A phenylalanine on a loop, flanked by methionine, glycine and leucine, is the most distinctive residue of this site on the target, a thioredoxin-dependent peroxiredoxin from Boletales. The binder is a nanobody (VHH), numbered sequentially along its chain and not by an antibody scheme. The structures and outcomes here are all computational: they are predicted, not measured.

Target sequence: MAPHPLIDKEAPSFTLLDANGDSFKFPPEEGGKRVDKPIAVFFYPQSGTFGCTREACQFRDALAENEIFKRSDVQVIGISADPVEKQKSFVQKNRLSFPVLSDQDRAAHNAFQVGRGMFGLTDARTTFVIDGGGIVRGVLSATMNYSAHAKFVTRELEKMQESQKKTGRESGEGAGEPQPSAEVPASSPERDELGRVAGAVSA

Starting nanobody: QVQLVESGGGLVQAGDSLRLSCAASGRNFSDYFLGWFRQAPGKERERVASISSSDGRTDYADSVKGRFTISRDNAKRTLYLQMNTLKPEDTAVYYCAALDIDDNVYWGQGTQVTVSS

This is the structural model for those sequences.
């Protein structure tokens, strides 16, 4: 089975209306620059249904309570083909803390190659995890399993954290940590849990 | 895991009707999305009709709309396809399919439908 065509590719750009009827440009920008944060874009079949409500609430709760979401500062964006008024009601009723976009023309669905699920009965439930550089690193399509998507994002964010640790370690980490003579960061007790510094027995 | 067995195929003439059945074994039949697919020689398998687990909503390929009717009987663990006004282009092996919560697809062995002109 071939992976999703967008894996390891730049995520497509689009502009849609959000739940307030305001223009939302993807990828999001601050000060004219792309936000350098991971992004989870979840496409869901229909606002207000049981599974879509549960999924959206799971993302809302993860943003507030899940340590991996909080540490990564991930942005969550929900997309369906529902009209703006339905998205507004969905956001207000469920107190969603993230943008929910209206893709009535299916521009974002098409660009992200989100297909049909449930033997063609509805749009597929598909979640994309995009790194801070705008590259798609994970895709999950699981239309009936609405509870899998927030867990999937957690796992993908953990993988990104592990990759960042390896990159930092490979980029000369061994030369700088720790300095016994200066002990400049003596105020950082948390470093004690790094296994590599345990070899300070030698002089 | 679900096992699916199709029956009801055969040789008929254009304009005839035929009813396919798919008997399912295993638990939780009512939770599966179900569908009929078909594959003609030298062609890819294509969706013919589908029926939702939750609300019984149906969808059909354009080539069969108005002629075919999908239905399910959860108590009998059976899926049906009523095929009316059959055409030679409906000739294919017809497969029953079930879709679980994780989007896994389970297939039957297929039943041959041949429509002669």
């Amino acid at each position: 089975m071939a992976p999703h065509p967008l894996i390891d590719k730049e995520a497509p750009s689009f502009t849609l209306l959000d739940a307030n009827g305001d223009s939302f440009k993807f990828p999001p920008e601050e000060g004219g620059k792309r936000v350098d944060k991971p992004i989870a874009v979840f496409f869901y079949p229909q606002s207000g249904t049981f599974g879509c409500t549960r999924e959206a609430c799971q993302f809302r709760d993860a943003l507030a309570e899940n340590e991996i979401f909080k540490r990564s500062d991930v942005q969550v964006i929900g997309i369906s083909a529902d009209p703006v008024e339905k998205q507004k009601s969905f956001v207000q009723k469920n107190r969603l803390s993230f943008p929910v976009l209206s893709d009535q023309d299916r521009a974002a669905h098409n660009a992200f190659q989100v297909g049909r699920g449930m033997f063609g009965l509805t749009d597929a439930r598909t979640t994309f995890v995009i790194d801070g550089g705008g590259i798609v690193r994970g895709v999950l399509s699981a239309t009936m399993n609405y509870s899998a998507h927030a867990k999937f994002v957690t796992r993908e964010l953990e993988k990104m954290q592990e990759s960042q640790k390896k990159t930092g370690r490979e980029s000369g980490e061994g030369a700088g940590e720790p300095q016994p003579s200066a002990e400049v960061p003596a105020s950082s007790p948390e470093r004690d849990e790094l296994g590599r510094v345990a070899g300070a027995v030698s002089a | 895991q679900v096992q699916l067995v199709e029956s009801g195929g055969g040789l008929v003439q254009a304009g005839d009707s035929l009813r396919l059945s798919c008997a399912a074994s295993g638990r939780n039949f009512s939770d599966y999305f179900l569908g009929w697919f078909r594959q003609a020689p030298g062609k890819e398998r294509e969706r013919v009709a589908s029926i939702s687990s939750s609300d019984g909503r149906t969808d059909y390929a354009d080539s069969v709309k108005g002629r075919f009717t999908i239905s399910r009987d959860n108590a009998k663990r059976t899926l049906y396809l009523q095929m009316n006004t059959l055409k030679p282009e409906d000739t294919a092996v017809y497969y029953c399919a079930a879709l679980d919560i994780d989007d896994n697809v389970y297939w039957g062995q297929g039943t041959q439908v041949t429509v002669s002109s």

In the starting model, target Phe119 lies among binder Phe37, Arg47, Ser50, Ala97, Leu99 and Val105, and its backbone forms hydrogen bonds with Arg47 and Ser50. The binder's CDR3 also reaches a second target stretch, Ala142 to Asn145. Every mutation is in the nanobody, and each variant is built from and compared with the reference, the best design so far.

## Variant 1: all three CDRs

Problem: How does F33L/I51L/R57N/D103Y compare with the starting design?

Solution: It is disfavored by the calculation, and the start remains the reference. There, Phe33 in CDR1 rests against target Met118, Leu121 and Met144. In CDR2, Ile51 grazes target Leu121 and Arg57 hydrogen-bonds to its backbone, while Asp103 in CDR3 bonds to the backbone of target Thr143. The variant cannot be placed reliably. Lost polar contacts may contribute, but no single mutation can be blamed.

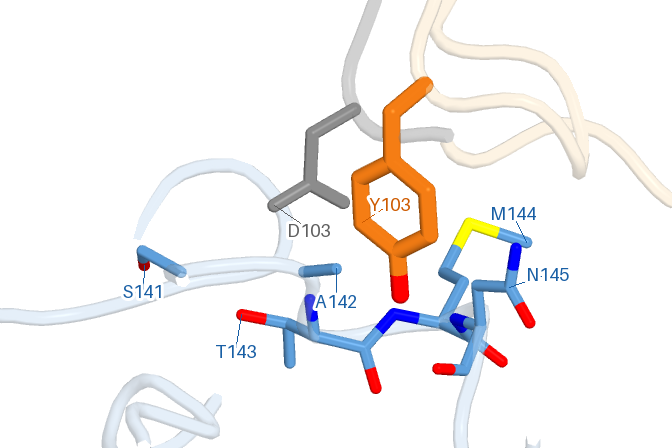
D103Y laid onto the earlier pose near target Ser141 to Asn145, with the old side chain gray, the new one orange and target residues blue. Each close-up shows one of several predicted models, with close polar atoms joined by dashes; the text follows the consensus of the predictions, so the two can differ.

## Variant 2: position 52

Problem: What does S52E do in CDR2?

Solution: It is predicted to destabilize the complex and is dropped. Ser52 only brushes target Leu121, yet with glutamate the binding mode becomes uncertain. A longer, charged side chain may sit poorly beside this nonpolar part of the target.

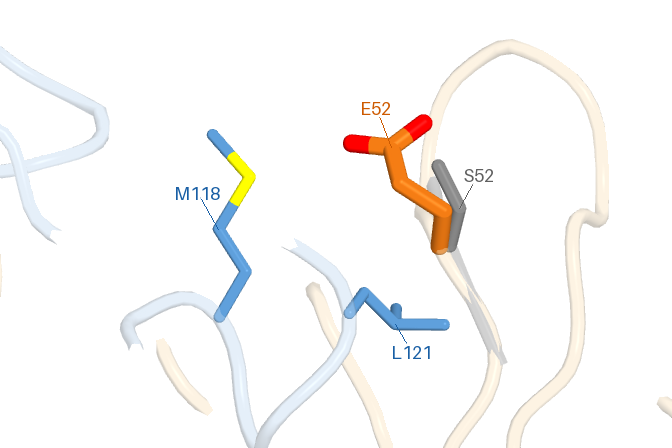
S52E superimposed on the earlier pose, with target Met118 and Leu121.

## Variant 3: position 53

Problem: How does the complex respond to S53P, also in CDR2?

Solution: The modelled interface improves, and this variant becomes the reference. Ser53 hardly reaches target Met144, whereas the proline ring lies against it. The binder shifts: Phe33 gains contact with target Phe119, while Arg47 and Ser50 lose their packing there and Ser50 loses its hydrogen bond. Proline plausibly offers methionine a better nonpolar partner and may also stiffen the loop.

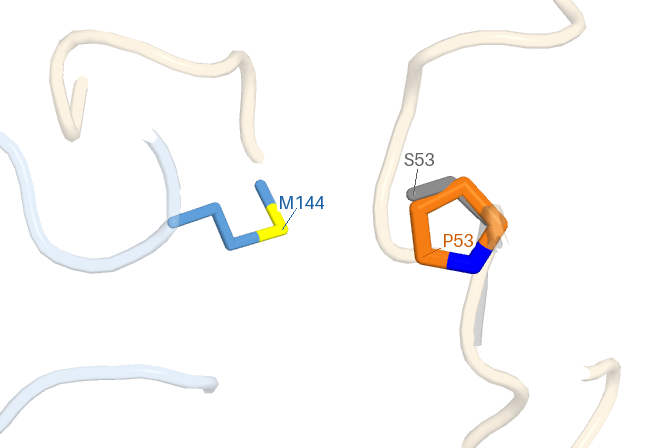
S53P beside target Met144, with the old binder laid onto the new pose.

## Variant 4: CDR1 and CDR3

Problem: What follows from N28T/F33S/D103F/N104D?

Solution: The calculation strongly disfavors the set, so the reference stands. Asn28 has no lasting target contact and Asn104 only skims target Met1. By contrast, Phe33 touches target Met118, Phe119, Leu121 and Met144, and Asp103 hydrogen-bonds to target Ser141 and Thr143. Phenylalanine cannot supply those bonds, which is one possible cause, but the variant has no dependable pose and the mutations cannot be separated.

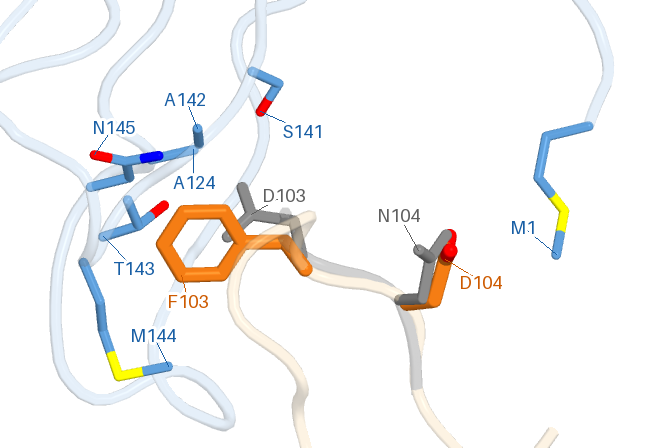
D103F/N104D laid onto the earlier pose, with target Met1, Ala124 and Ser141 to Asn145.

## Variant 5: position 101

Problem: What is the effect of I101L in CDR3?

Solution: It is predicted to destabilize the complex greatly and is not kept here. Ile101 sits against target Met144 and Asn145, and with leucine no clear binding mode emerges. The side chains have the same size and differ only in branching, and the contacts do not explain so large an effect.

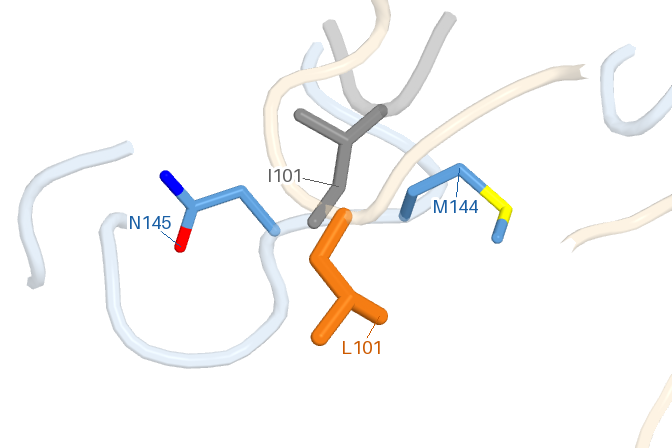
I101L next to target Met144 and Asn145.

## Variant 6: position 97

Problem: How does A97V fare at the base of CDR3?

Solution: The modelled interface deteriorates sharply, leaving the reference unchanged. Ala97 lies directly against target Phe119, and the valine variant cannot be positioned with confidence. Valine's extra methyl groups probably take up room that the aromatic ring needs.

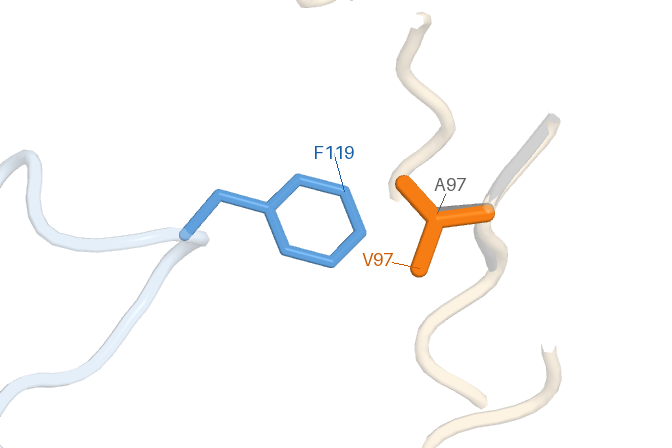
A97V superimposed on the earlier pose, beside target Phe119.

## Variant 7: positions 33, 50, 59 and 101

Problem: What happens with F33G/S50A/D59L/I101L?

Solution: The combination is favored by the calculation and becomes the reference, with Pro53 retained. Gly33 gives up the broad contact of the phenylalanine, and the binder shifts. In CDR2, Ala50 settles against target Phe119 and Leu121, which serine only grazed, and Leu59 covers target Gly120 as well as Leu121. Leu101 keeps the contacts with target Met144 and Asn145 and makes a backbone-to-backbone hydrogen bond with the latter.

Elsewhere, Arg47 and Arg57 gain hydrogen bonds to the backbone of target Phe119 and Leu121, respectively, and Pro53 reaches target Met118. Removing bulk while adding nonpolar surface may let the target loop seat more closely, though no mutation can take the credit alone. I101L was strongly disfavored by itself, so its effect appears to depend on its surroundings.

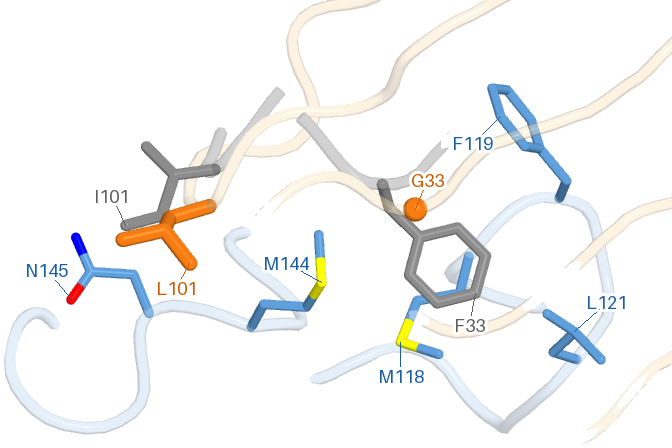
I101L and F33G with target Met118, Phe119, Leu121, Met144 and Asn145.

## Variant 8: phenylalanine at 103

Problem: What does D103F do on its own?

Solution: A large destabilization is predicted, and the mutation is discarded. Asp103 fits against target Ala142 and Thr143 and hydrogen-bonds to Ser141 and Thr143, including the latter's backbone. The variant has no trustworthy pose. A bulky ring without polar atoms presumably cannot replace the carboxylate among these partners.

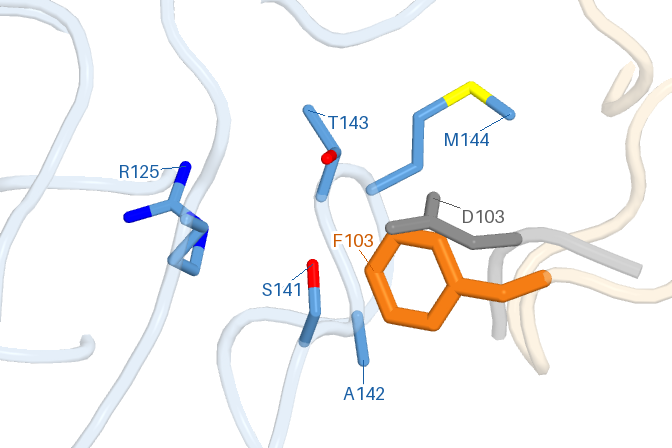
D103F laid onto the earlier pose, with target Arg125 and Ser141 to Met144.

## Variant 9: asparagine at 103

Problem: How does D103N compare with the reference?

Solution: It is disfavored by the calculation, so aspartate stays. Asn103 bonds to the backbone of target Ser141 but loses Ala142 and Thr143. Binder Leu101 and Asp102 also lose their hydrogen bonds to target Asn145, and a new contact between binder Trp107 and target Val197 does not compensate. Asparagine has nearly the same shape as aspartate but replaces an accepting oxygen with a donating amide group, which suggests that the carboxylate itself matters.

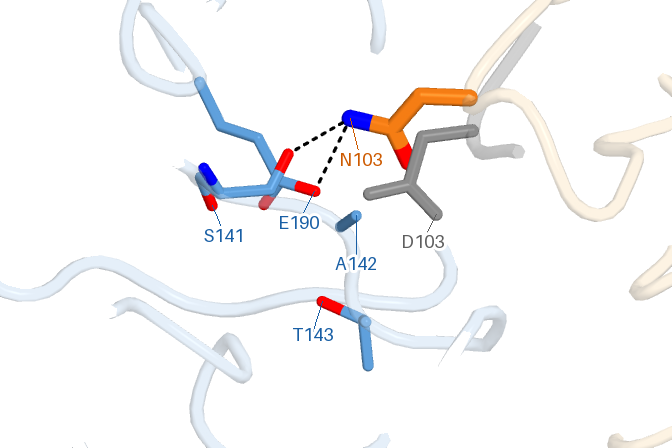
D103N with target Ser141, Ala142, Thr143 and Glu190, the old binder laid onto the new pose.

## Variant 10: CDR2 and CDR3

Problem: What results from R57V/L101V/D102A/V105W?

Solution: The modelled interface deteriorates greatly, and none of these is carried forward. Val57 and Ala102 lack the groups with which Arg57 and Asp102 bond to target Leu121 and Asn145. Val101 shortens a side chain facing target Met144 and Asn145, and Trp105 puts a large ring where valine meets target Phe119. Any of these could matter, but without a reliable pose the cause remains open.

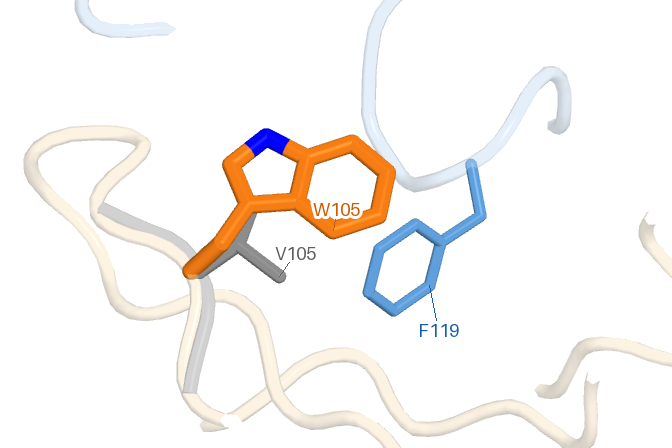
V105W superimposed on the earlier pose, next to target Phe119.

## Variant 11: positions 50, 58, 101 and 105

Problem: How is A50Y/T58V/L101Y/V105M judged?

Solution: It is strongly disfavored by the calculation, and the reference holds. Ala50 and Val105 both border target Phe119, Leu101 meets target Met144 and Asn145, and Thr58 lightly touches target Leu121. Larger side chains at 50, 101 and 105 may crowd the site. That is only an inference, since the variant's placement is uncertain.

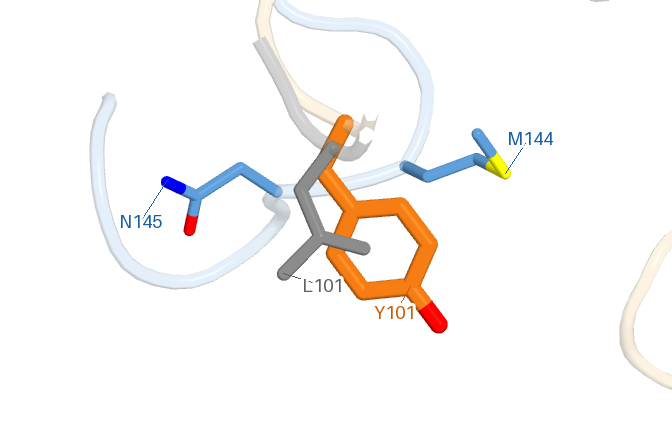
L101Y laid onto the earlier pose, with target Met144 and Asn145.

## Variant 12: positions 53, 59, 99 and 103

Problem: What does P53I/L59N/L99I/D103Y do to the complex?

Solution: The variant is predicted to destabilize the complex and is set aside. The nanobody adopts a different pose. Ile53 leaves target Met118 and Met144 for Thr122 and a backbone bond with Leu121, while Asn59 bonds to the backbone of target Gly120 but loses Leu121. Ile99 keeps target Met118 and gains Leu121, giving up Phe119 and Met144. Tyr103 abandons target Ser141 to Thr143, lying against Pro45 and bonding to Arg125. These new contacts apparently do not make up for the original ones.

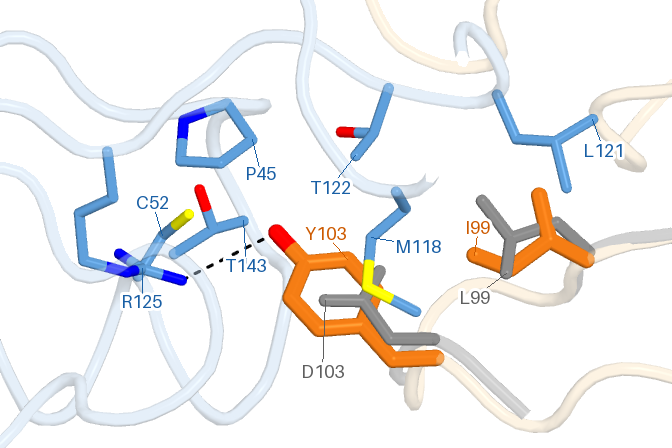
D103Y and L99I with target residues including Pro45, Met118, Leu121, Arg125 and Thr143, the old binder laid onto the new pose.

## Variant 13: leucine at 103

Problem: What is the outcome of D103L?

Solution: The modelled interface deteriorates severely, and Asp103 is retained. Leucine branches like aspartate but cannot make its side-chain hydrogen bonds to target Ser141 and Thr143, and no convincing pose is found. Together with the phenylalanine and asparagine results, this points to a need for the carboxylate, beyond shape alone.

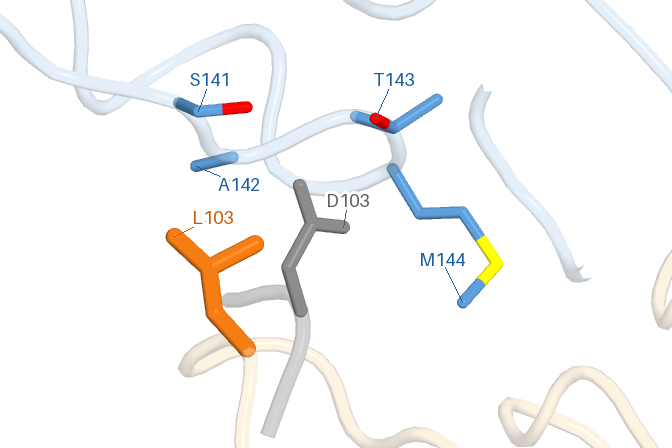
D103L superimposed on the earlier pose, with target Ser141 to Met144.

## Variant 14: positions 33, 50, 59 and 101 again

Problem: How does G33P/A50S/L59D/L101I compare?

Solution: Predicted stability is about the same, and the reference is kept. Pro33 gains contact with target Met118 and Met144, and Ser50 adds a hydrogen bond to the backbone of target Phe119. In exchange, Asp59 only skims target Gly120 and Leu121, and Ile101 lacks the backbone bond to target Asn145. Pro53 loses both target methionines and Leu99 loses Met144.

Positions 50, 59 and 101 are back to their starting residues at little net cost. This hints that replacing Phe33 mattered in variant 7, although that change is never tested alone.

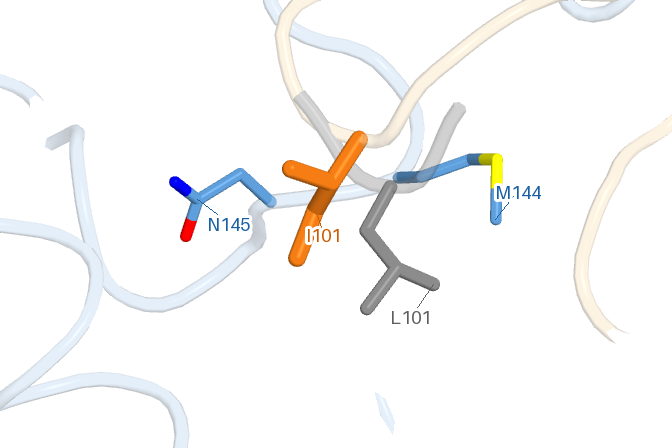
L101I beside target Met144 and Asn145, with the old binder laid onto the new pose.

## Variant 15: position 100

Problem: What does D100T do in CDR3?

Solution: It is predicted to stabilize the complex and becomes the reference. Aspartate and threonine alike only brush target Met144, so the effect seems indirect. Asp103 gains hydrogen bonds to the backbone of target Met144 and Asn145 and now lies against Met144. Meanwhile Pro53 and Leu101 lose their packing with Met144, and Leu101 also with Asn145. Removing a negative charge from this acidic loop may help Asp103 settle against the target backbone.

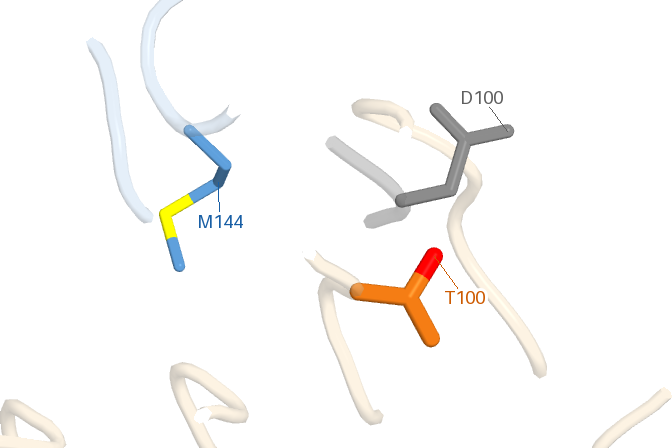
D100T next to target Met144.

## What this target wants

The best design overall is variant 15, which carries F33G/S50A/S53P/D59L/D100T/I101L. The calculation strongly favors it over the start and models its interface with confidence.

Final nanobody: QVQLVESGGGLVQAGDSLRLSCAASGRNFSDYGLGWFRQAPGKERERVAAISPSDGRTLYADSVKGRFTISRDNAKRTLYLQMNTLKPEDTAVYYCAALTLDDNVYWGQGTQVTVSS

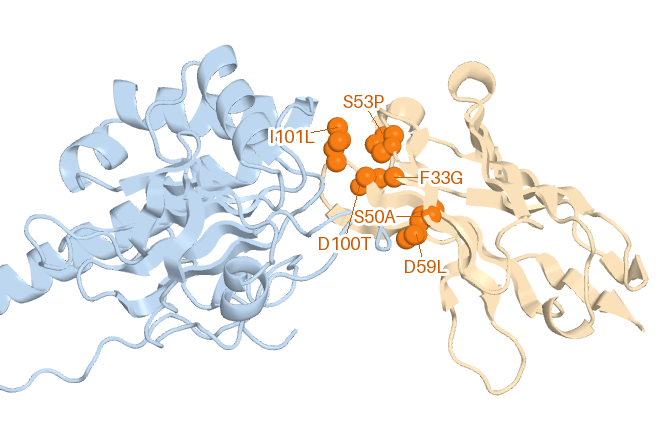
The whole final complex, with the target pale blue, the binder pale orange and side chains that differ from the start as orange spheres.

The predictions favor a close, nonpolar pocket for target Phe119, formed by binder Phe37, Ala50, Ala97, Leu99 and Val105, with Arg47 alongside. Position 97 does better with alanine than valine, and position 50 accommodates alanine or serine. Arg47 and Arg57 hold the target loop by its backbone, Pro53 meets target Met118, and Leu59 covers target Gly120 and Leu121. Glycine or proline at 33 and leucine or isoleucine at 101 can serve, depending on the accompanying residues.

Along target Ala142 to Asn145, the predictions favor hydrogen bonds to the backbone, from the main chain of binder residue 101 and above all from Asp103, with threonine preferred to aspartate at 100. They argue against replacing Asp103, even with asparagine, against glutamate at 52, and against added bulk in the pocket around target Phe119.